The surface covered by the binder was a stretch of β-sheet and its adjoining loops on human spectrin beta chain, non-erythrocytic 5 (SPTBN5). It offered a hydrophobic patch, a serine-rich strand and a few charged side chains.

Target sequence: TPTMEGSLEFKQHLLPGGRQPSSSSWDSCRGNLQGSSLSLFLDERMAAEKVASIALLDLTGARCERLRGRHGRKHTFSLRLTSGAEILFAAPSEEQAESWWRALGSTAA

The starting binder was a nanobody, numbered here sequentially along its chain: DVQLVESGGGLVQPGGSLRLSCAASGRTFSSYAVGWFRQAPGKEREFIGAILWRGGSTYYAVSEKGRFTISRDNSKNTLYLQMNSLRPEDTAVYYCAAKSGFTFELPTEYDYWGQGTLVTVSS

Folding the sequences together gives this model.
């Protein structure tokens, strides 16, 4: 069973090595947190089938920070990976952003 | 479940321009990043740039100096590589490729590849 699952928007803020992308925009996805892995899927069907993930993120050593509505969205948090990559997330509500932040923070140790 | 077909290669004179196309299909392709690589004879595949299909975010190789532009047409499921100010050293087979994830530069991480289209820059 997943630790947490739900709709998110995401935006790649930094690439591995901390390099900025040439351009970046918000995309929608379905997030699925199991163990130390966060999978991002295109939609609920792909998530249910567990196929063709947009990304599979290893949370080992990652850091998660709540951002309080930066970057053009209200309910945001960030995930900084050990590679130096940083992905921003936005949840549909502040309550969901808090839940994601707590779940990701407890997993990233 | 992802198919990629490049087209648009050919012979072009130095200083010329060429637009390559990569037609994408399959049930799952829109989850992926789709990128352009090239391979000159006797050399390793070189990353040019990629687009995250959903939302259209673009990433170029650090060495890219603005002569090449990546774009897409969602109505045709087609990725483009616009190449300007072409030089003989741009002669290569150009490939499009697709992968899951947010890392773009390593060809060994790409699961789906087109067959390539040859670009020759010569007078």
């Amino acid at each position: 069973t997943p630790t947490m699952e739900g709709s998110l928007e995401f935006k790649q803020h930094l690439l591995p090595g901390g390099r900025q992308p040439s351009s970046s925009s918000w995309d929608s996805c379905r997030g699925n947190l199991q163990g130390s892995s966060l999978s991002l899927f295109l939609d609920e069907r792909m998530a249910a089938e567990k196929v063709a993930s947009i990304a599979l993120l290893d949370l080992t050593g990652a850091r998660c920070e709540r951002l309080r509505g930066r970057h053009g969205r209200k309910h945001t948090f960030s995930l900084r990976l050990t590679s130096g990559a940083e992905i921003l997330f936005a949840a549909p509500s502040e309550e969901q952003a808090e839940s994601w932040w707590r779940a990701l923070g407890s997993t990233a140790a | 479940d992802v198919q990629l077909v490049e087209s648009g290669g050919g012979l072009v004179q130095p200083g010329g321009s060429l637009r390559l196309s990569c037609a994408a299909s399959g049930r799952t392709f829109s989850s992926y990043a789709v990128g352009w690589f090239r391979q000159a004879p006797g050399k390793e595949r070189e990353f040019i740039g990629a687009i995250l299909w959903r939302g259209g975010s673009t990433y170029y190789a650090v060495s890219e100096k603005g002569r090449f532009t990546i774009s897409r047409d969602n109505s045709k499921n087609t990725l483009y590589l616009q190449m300007n100010s072409l030089r003989p050293e741009d002669t290569a087979v150009y490939y499009c490729a697709a992968k899951s994830g947010f890392t773009f530069e390593l060809p060994t991480e790409y699961d789906y590849w087109g067959q390539g289209t040859l670009v020759t820059v010569s007078s």

All structures and outcomes described here were computed, and none was tested by experiment.

At the outset, the binder's CDR3 set Phe102 among the target's Phe10, Gln12, Leu40, Ile54, Ala55, Leu57 and Ile87. CDR2 paired with the target's serine-rich strand, and CDR1 rested on its Met46 and Ala52. Each variant was made from, and compared with, the best design so far, called the baseline.

The first variant changed leucine 52 to methionine in CDR2 and phenylalanine 104 to tryptophan in CDR3. The old residues lay against the target's Phe10 and Leu15, respectively. The predicted effect on binding was probably negative. Met52 only grazed the target's Phe10 and Ile54, Trp104 met its Pro16, and the binder's Phe102 lost contact with Ile54. Looser hydrophobic packing may have outweighed new polar bonds from CDR2.

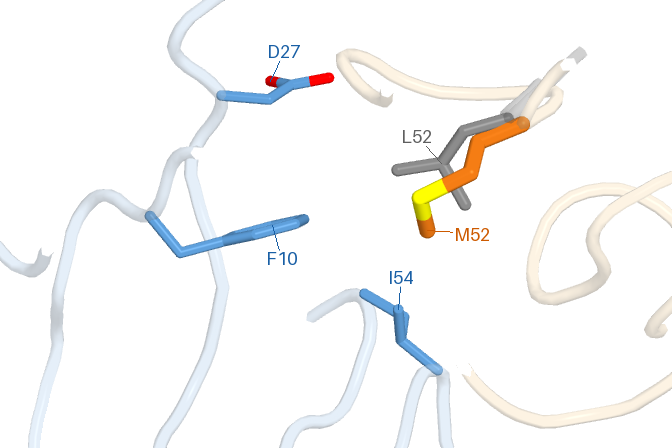
Leucine 52 to methionine, with the old side chain gray, the new one orange, and the target's Phe10, Asp27 and Ile54 blue. In every panel, a dashed line is a polar contact in that particular model; the text follows the consensus of the predictions, so the two can differ.

Leucine 52 to valine was then paired with arginine 54 to serine. The leucine had touched the target's Phe10, while the arginine lay along its Ser28 and Leu42 and hydrogen-bonded to the Leu42 backbone. Computed affinity came out far behind the baseline. No reliable pose emerged, so lost reach from the shorter side chains remained only a possible cause.

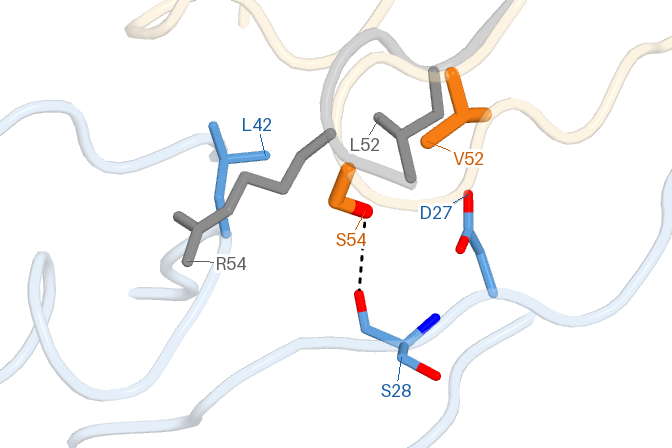
Arginine 54 to serine and leucine 52 to valine near the target's Asp27, Ser28 and Leu42, with the old binder laid onto the new pose.

Another variant combined serine 31 to phenylalanine, leucine 52 to phenylalanine, threonine 58 to leucine and tyrosine 59 to leucine. On the target, these CDR1 and CDR2 residues had engaged Ala52, Phe10, Ser22 with Ser23, and Leu15 with Pro21, in that order. The modelled interaction lost much strength against the baseline. Again the binder could not be placed with confidence. Added bulk and lost hydroxyl groups were plausible causes but could not be separated.

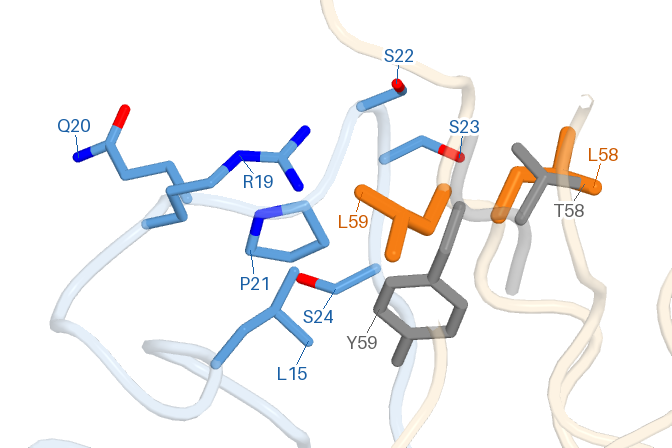
Tyrosine 59 to leucine and threonine 58 to leucine beside the target's Leu15 and Arg19 through Ser24.

Next came valine 34 to methionine in CDR1, alanine 50 to glycine and leucine 52 to serine in CDR2, and phenylalanine 104 to tryptophan. Only Leu52 and Phe104 had held steady contacts, with the target's Phe10 and Leu15. The complex was predicted to form far more readily, and this variant became the baseline.

Trp104, whose indole offers a donor that phenylalanine lacks, hydrogen-bonded to the target's Gln12. The other new residues made no steady contact. However, the binder's Trp53 now lay against the target's Phe10 and Ile54, and its Arg54 formed a salt bridge with target Asp27, while CDR1 lost contacts with target Ala52. Smaller residues at 50 and 52 may have let CDR2 settle. Tryptophan 104 had also appeared in the first variant, so it did not guarantee a gain.

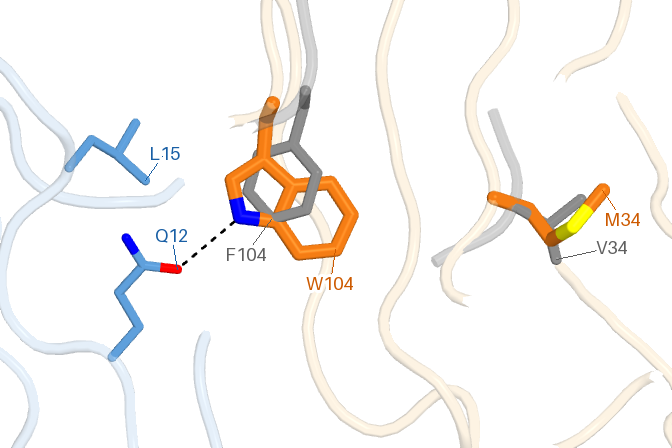
Phenylalanine 104 to tryptophan and valine 34 to methionine, with the target's Gln12 and Leu15.

Substitutions across all three loops followed: threonine 28 to isoleucine, serine 30 to arginine, serine 57 to threonine and serine 100 to threonine. The first two residues had brushed the target's Met46 and Leu42, the third engaged its Ser24 and Ser25, and the fourth its Ile54. According to the prediction, this variant bound much as the baseline did, and it was not kept. Ile28 reached the target's Met46 and Ala52, and Thr57 met its Pro21 and hydrogen-bonded to its Ser24. The binder's Tyr59 left Pro21, suggesting that gains and losses roughly cancelled.

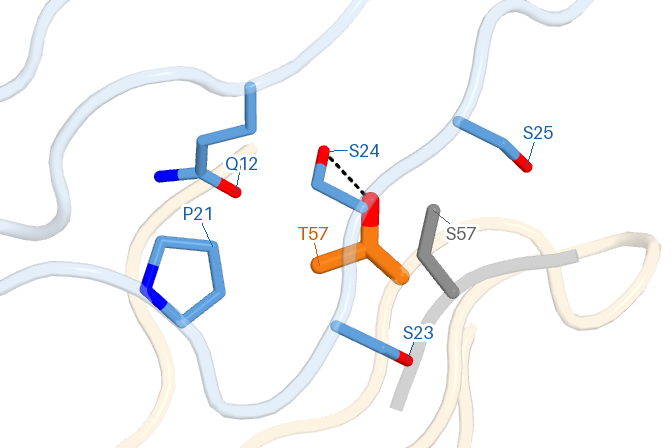
Serine 57 to threonine among the target's Gln12, Pro21, Ser23, Ser24 and Ser25.

Glycine 50 to alanine and glycine 55 to serine altered two CDR2 residues without steady target contacts. The computed binding outlook was strongly negative. Ser55 skimmed the target's Ser25, while the binder's Gly56 lost its hydrogen bond to that residue and Ser100 left target Ile54. Glycine permits tight packing and unusual backbone angles, which the loop may have needed at either position or both.

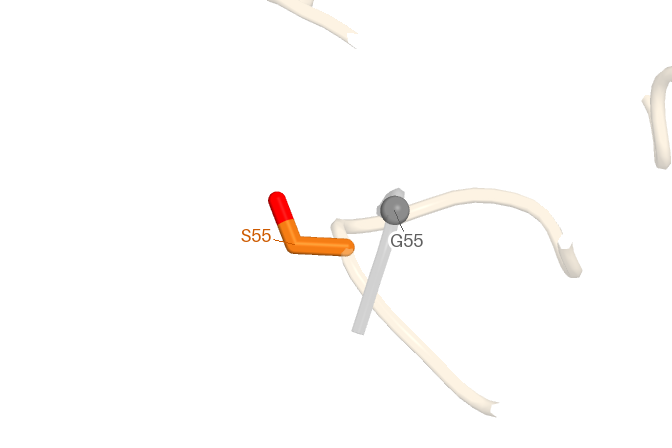
Glycine 55 to serine, with no target residue close enough to be drawn.

Alanine 33 to glycine removed a CDR1 methyl group that had no lasting contact with the target. Predicted affinity fell slightly behind the baseline. The contacts were unchanged and offered no explanation.

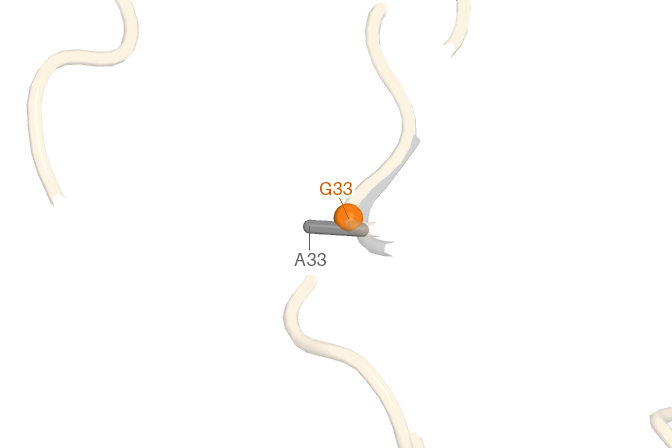
Alanine 33 to glycine, with no target residue within drawing distance.

Threonine 28 to isoleucine, serine 30 to arginine, serine 57 to threonine and serine 100 to threonine returned, now with threonine 103 to asparagine. That CDR3 threonine had rested on the target's Pro16. The modelled interaction gained strength, and all five substitutions entered the baseline.

Ile28, Arg30 and Thr100 lay against the target's Met46, Leu42 and Ile54, respectively. Thr57 again engaged its Pro21 and Ser24, and Gly56 paired with its Ser25 backbone. Asn103 alone distinguished this variant from the earlier neutral one, so it evidently tipped the balance in this setting. It still rested on Pro16, and the contacts did not reveal why it helped.

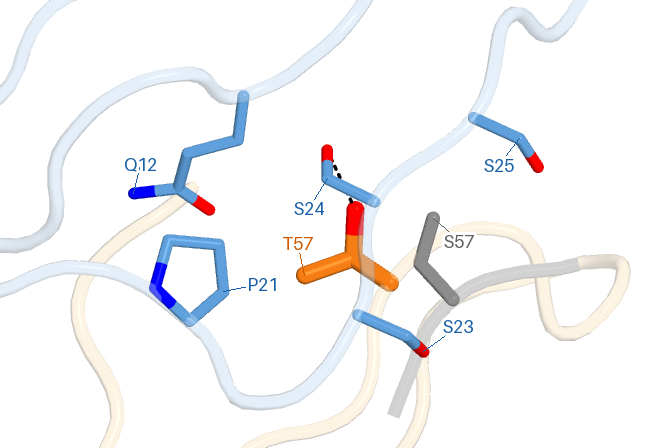
Serine 57 to threonine, with the target's Gln12, Pro21 and Ser23 through Ser25.

In CDR1, arginine 27 to phenylalanine accompanied isoleucine 28 to leucine. The arginine had grazed the target's Ala52, and the isoleucine had leaned on its Met46. The complex was expected to form about as readily, and the baseline stood. Phe27 found no steady partner and Leu28 kept the Met46 contact, consistent with a tolerant edge of the interface.

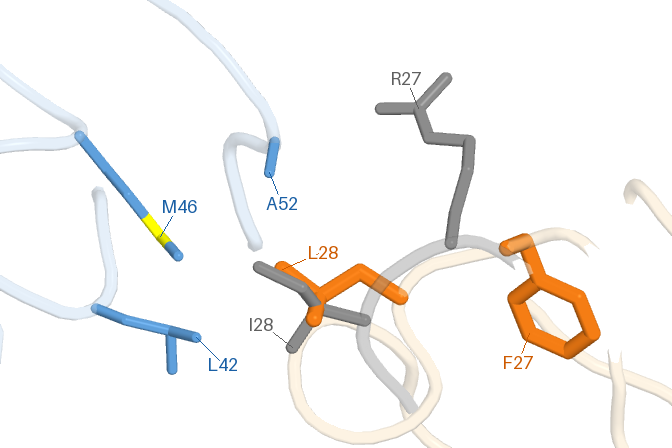
Isoleucine 28 to leucine and arginine 27 to phenylalanine near the target's Leu42, Met46 and Ala52.

Arginine 27 to phenylalanine was also combined with isoleucine 28 to threonine and asparagine 103 to threonine, replacing residues beside the target's Ala52, Met46 and Pro16. In the prediction, this variant bound slightly worse than the baseline. Thr28 traded target Met46 for Ala52, Phe27 remained unengaged, and Thr103 stayed on Pro16. The result agreed with a mild disadvantage for threonine at 103, though the lost Met46 contact could have contributed.

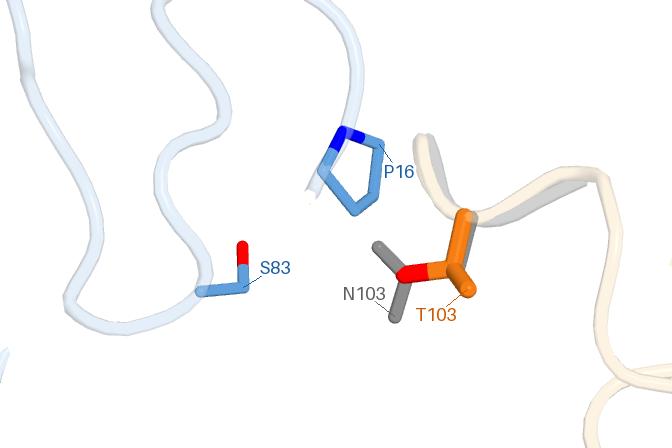
Asparagine 103 to threonine near the target's Pro16 and Ser83.

Methionine 34 to valine came with asparagine 103 to serine. Only the asparagine had steadily touched the target, at Pro16. The predicted effect on binding was about neutral, and neither substitution was retained. Ser103 made just a glancing contact with Pro16, and the binder's Ile28 shifted from target Met46 to Ala52. Neither methionine at 34 nor close packing at 103 seemed essential.

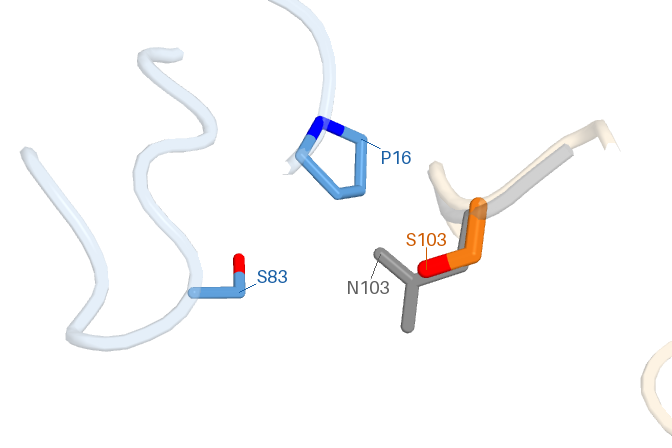
Asparagine 103 to serine near the target's Pro16 and Ser83.

Asparagine 103 to serine was tried again with glutamate 64 to valine in the framework and glutamate 109 to aspartate in CDR3. Unlike the asparagine on target Pro16, neither glutamate had a steady partner across the interface. Computed affinity came out ahead, making this the baseline. Val64 and Asp109 likewise had no steady partner and Ser103 only brushed Pro16, but the binder's Tyr59 and Trp104 gained packing against the target's Pro21 and Leu15, respectively. An indirect adjustment of the loops seemed likely, although no single substitution could be credited.

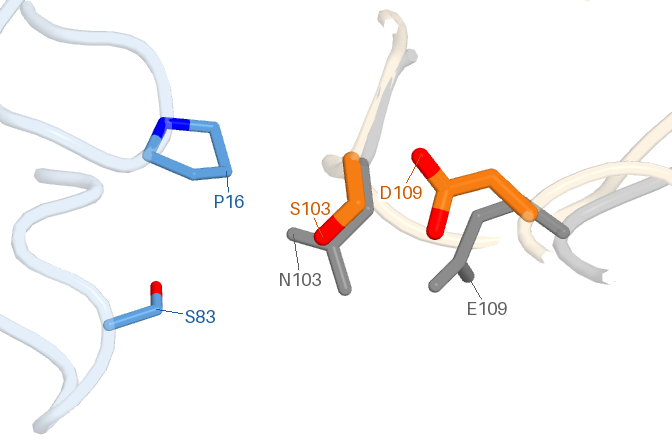
Asparagine 103 to serine and glutamate 109 to aspartate, with the target's Pro16 and Ser83.

Serine 31 to threonine added a methyl group to a CDR1 residue lying on the target's Ala52. The modelled interaction roughly kept its strength, and the serine stayed. Thr31 extended to the target's Leu42 and Met46, but the binder's Ile28 lost Met46 and its Arg30 lost a salt bridge to target Asp43. Neighbouring side chains apparently competed for one small surface.

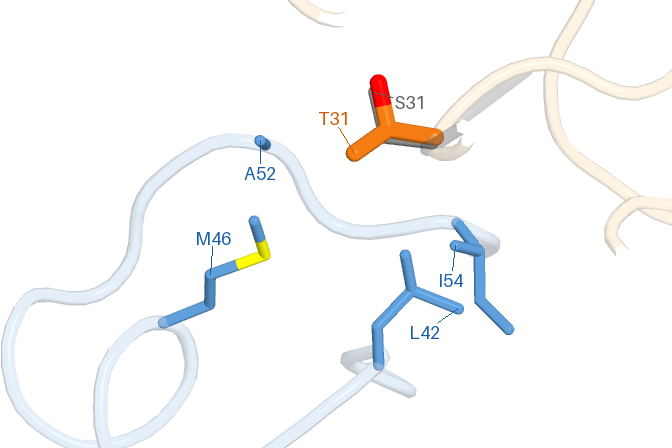
Serine 31 to threonine among the target's Leu42, Met46, Ala52 and Ile54.

Arginine 30 to phenylalanine replaced the CDR1 side chain that lay on the target's Leu42 and paired with its Asp43. The complex was predicted to form about as readily, leaving the baseline unchanged. Phe30 covered the target's Leu42 and Met46, while the binder's Ile28 lost Met46 and its Arg54 took over the salt bridge to Asp43, perhaps compensating for the missing charge.

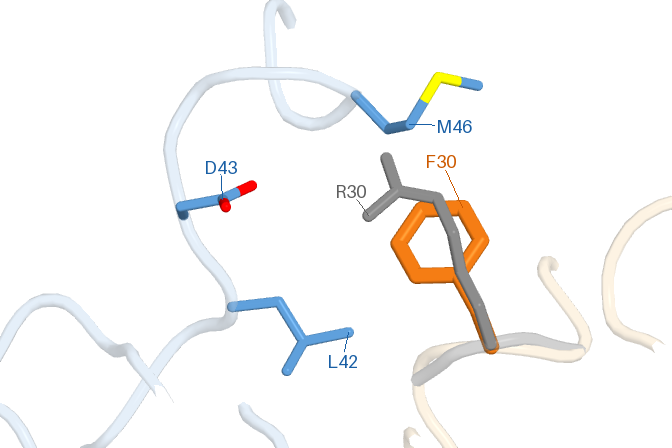
Arginine 30 to phenylalanine beside the target's Leu42, Asp43 and Met46.

The best design overall was the variant that introduced Val64, Ser103 and Asp109. It inherited Ile28, Arg30, Met34, Gly50, Ser52, Thr57, Thr100 and Trp104, and was predicted to bind far better than the starting nanobody.

Final sequence: DVQLVESGGGLVQPGGSLRLSCAASGRIFRSYAMGWFRQAPGKEREFIGGISWRGGTTYYAVSVKGRFTISRDNSKNTLYLQMNSLRPEDTAVYYCAAKTGFSWELPTDYDYWGQGTLVTVSS

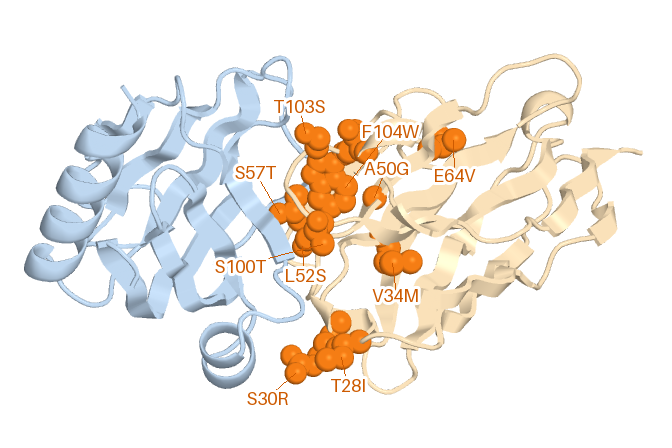
The whole final complex, with the target pale blue, the binder pale orange, and side chains that differ from the start as orange spheres.

The predictions favored a binder that brought aromatic rings to this target's hydrophobic surface: Phe102 in the patch around target Phe10, Leu40 and Ile87, Trp53 on target Phe10 and Ile54, Tyr59 on target Leu15 and Pro21, and Trp104 on Leu15 with a hydrogen bond to target Gln12. Backbone hydrogen bonds joined binder positions 56, 58 and 60 to the serine-rich stretch, and position 101 to target Ile54. The binder's Arg54 and Glu105 complemented the target's Asp27 and Arg19. Several of these residues, including Trp53 and Phe102, were never varied, so their importance was inferred from contacts alone.

Around this core, the predictions favored glycine at binder positions 50 and 55, serine at 52, alanine over glycine at 33, and asparagine or serine at 103, mostly on the evidence of combined substitutions. They disfavored combinations that filled in those CDR2 glycines or replaced Arg54, or Thr58 and Tyr59. Extra hydrophobic bulk at binder positions 27, 30 and 31 could be tolerated but brought no predicted gain.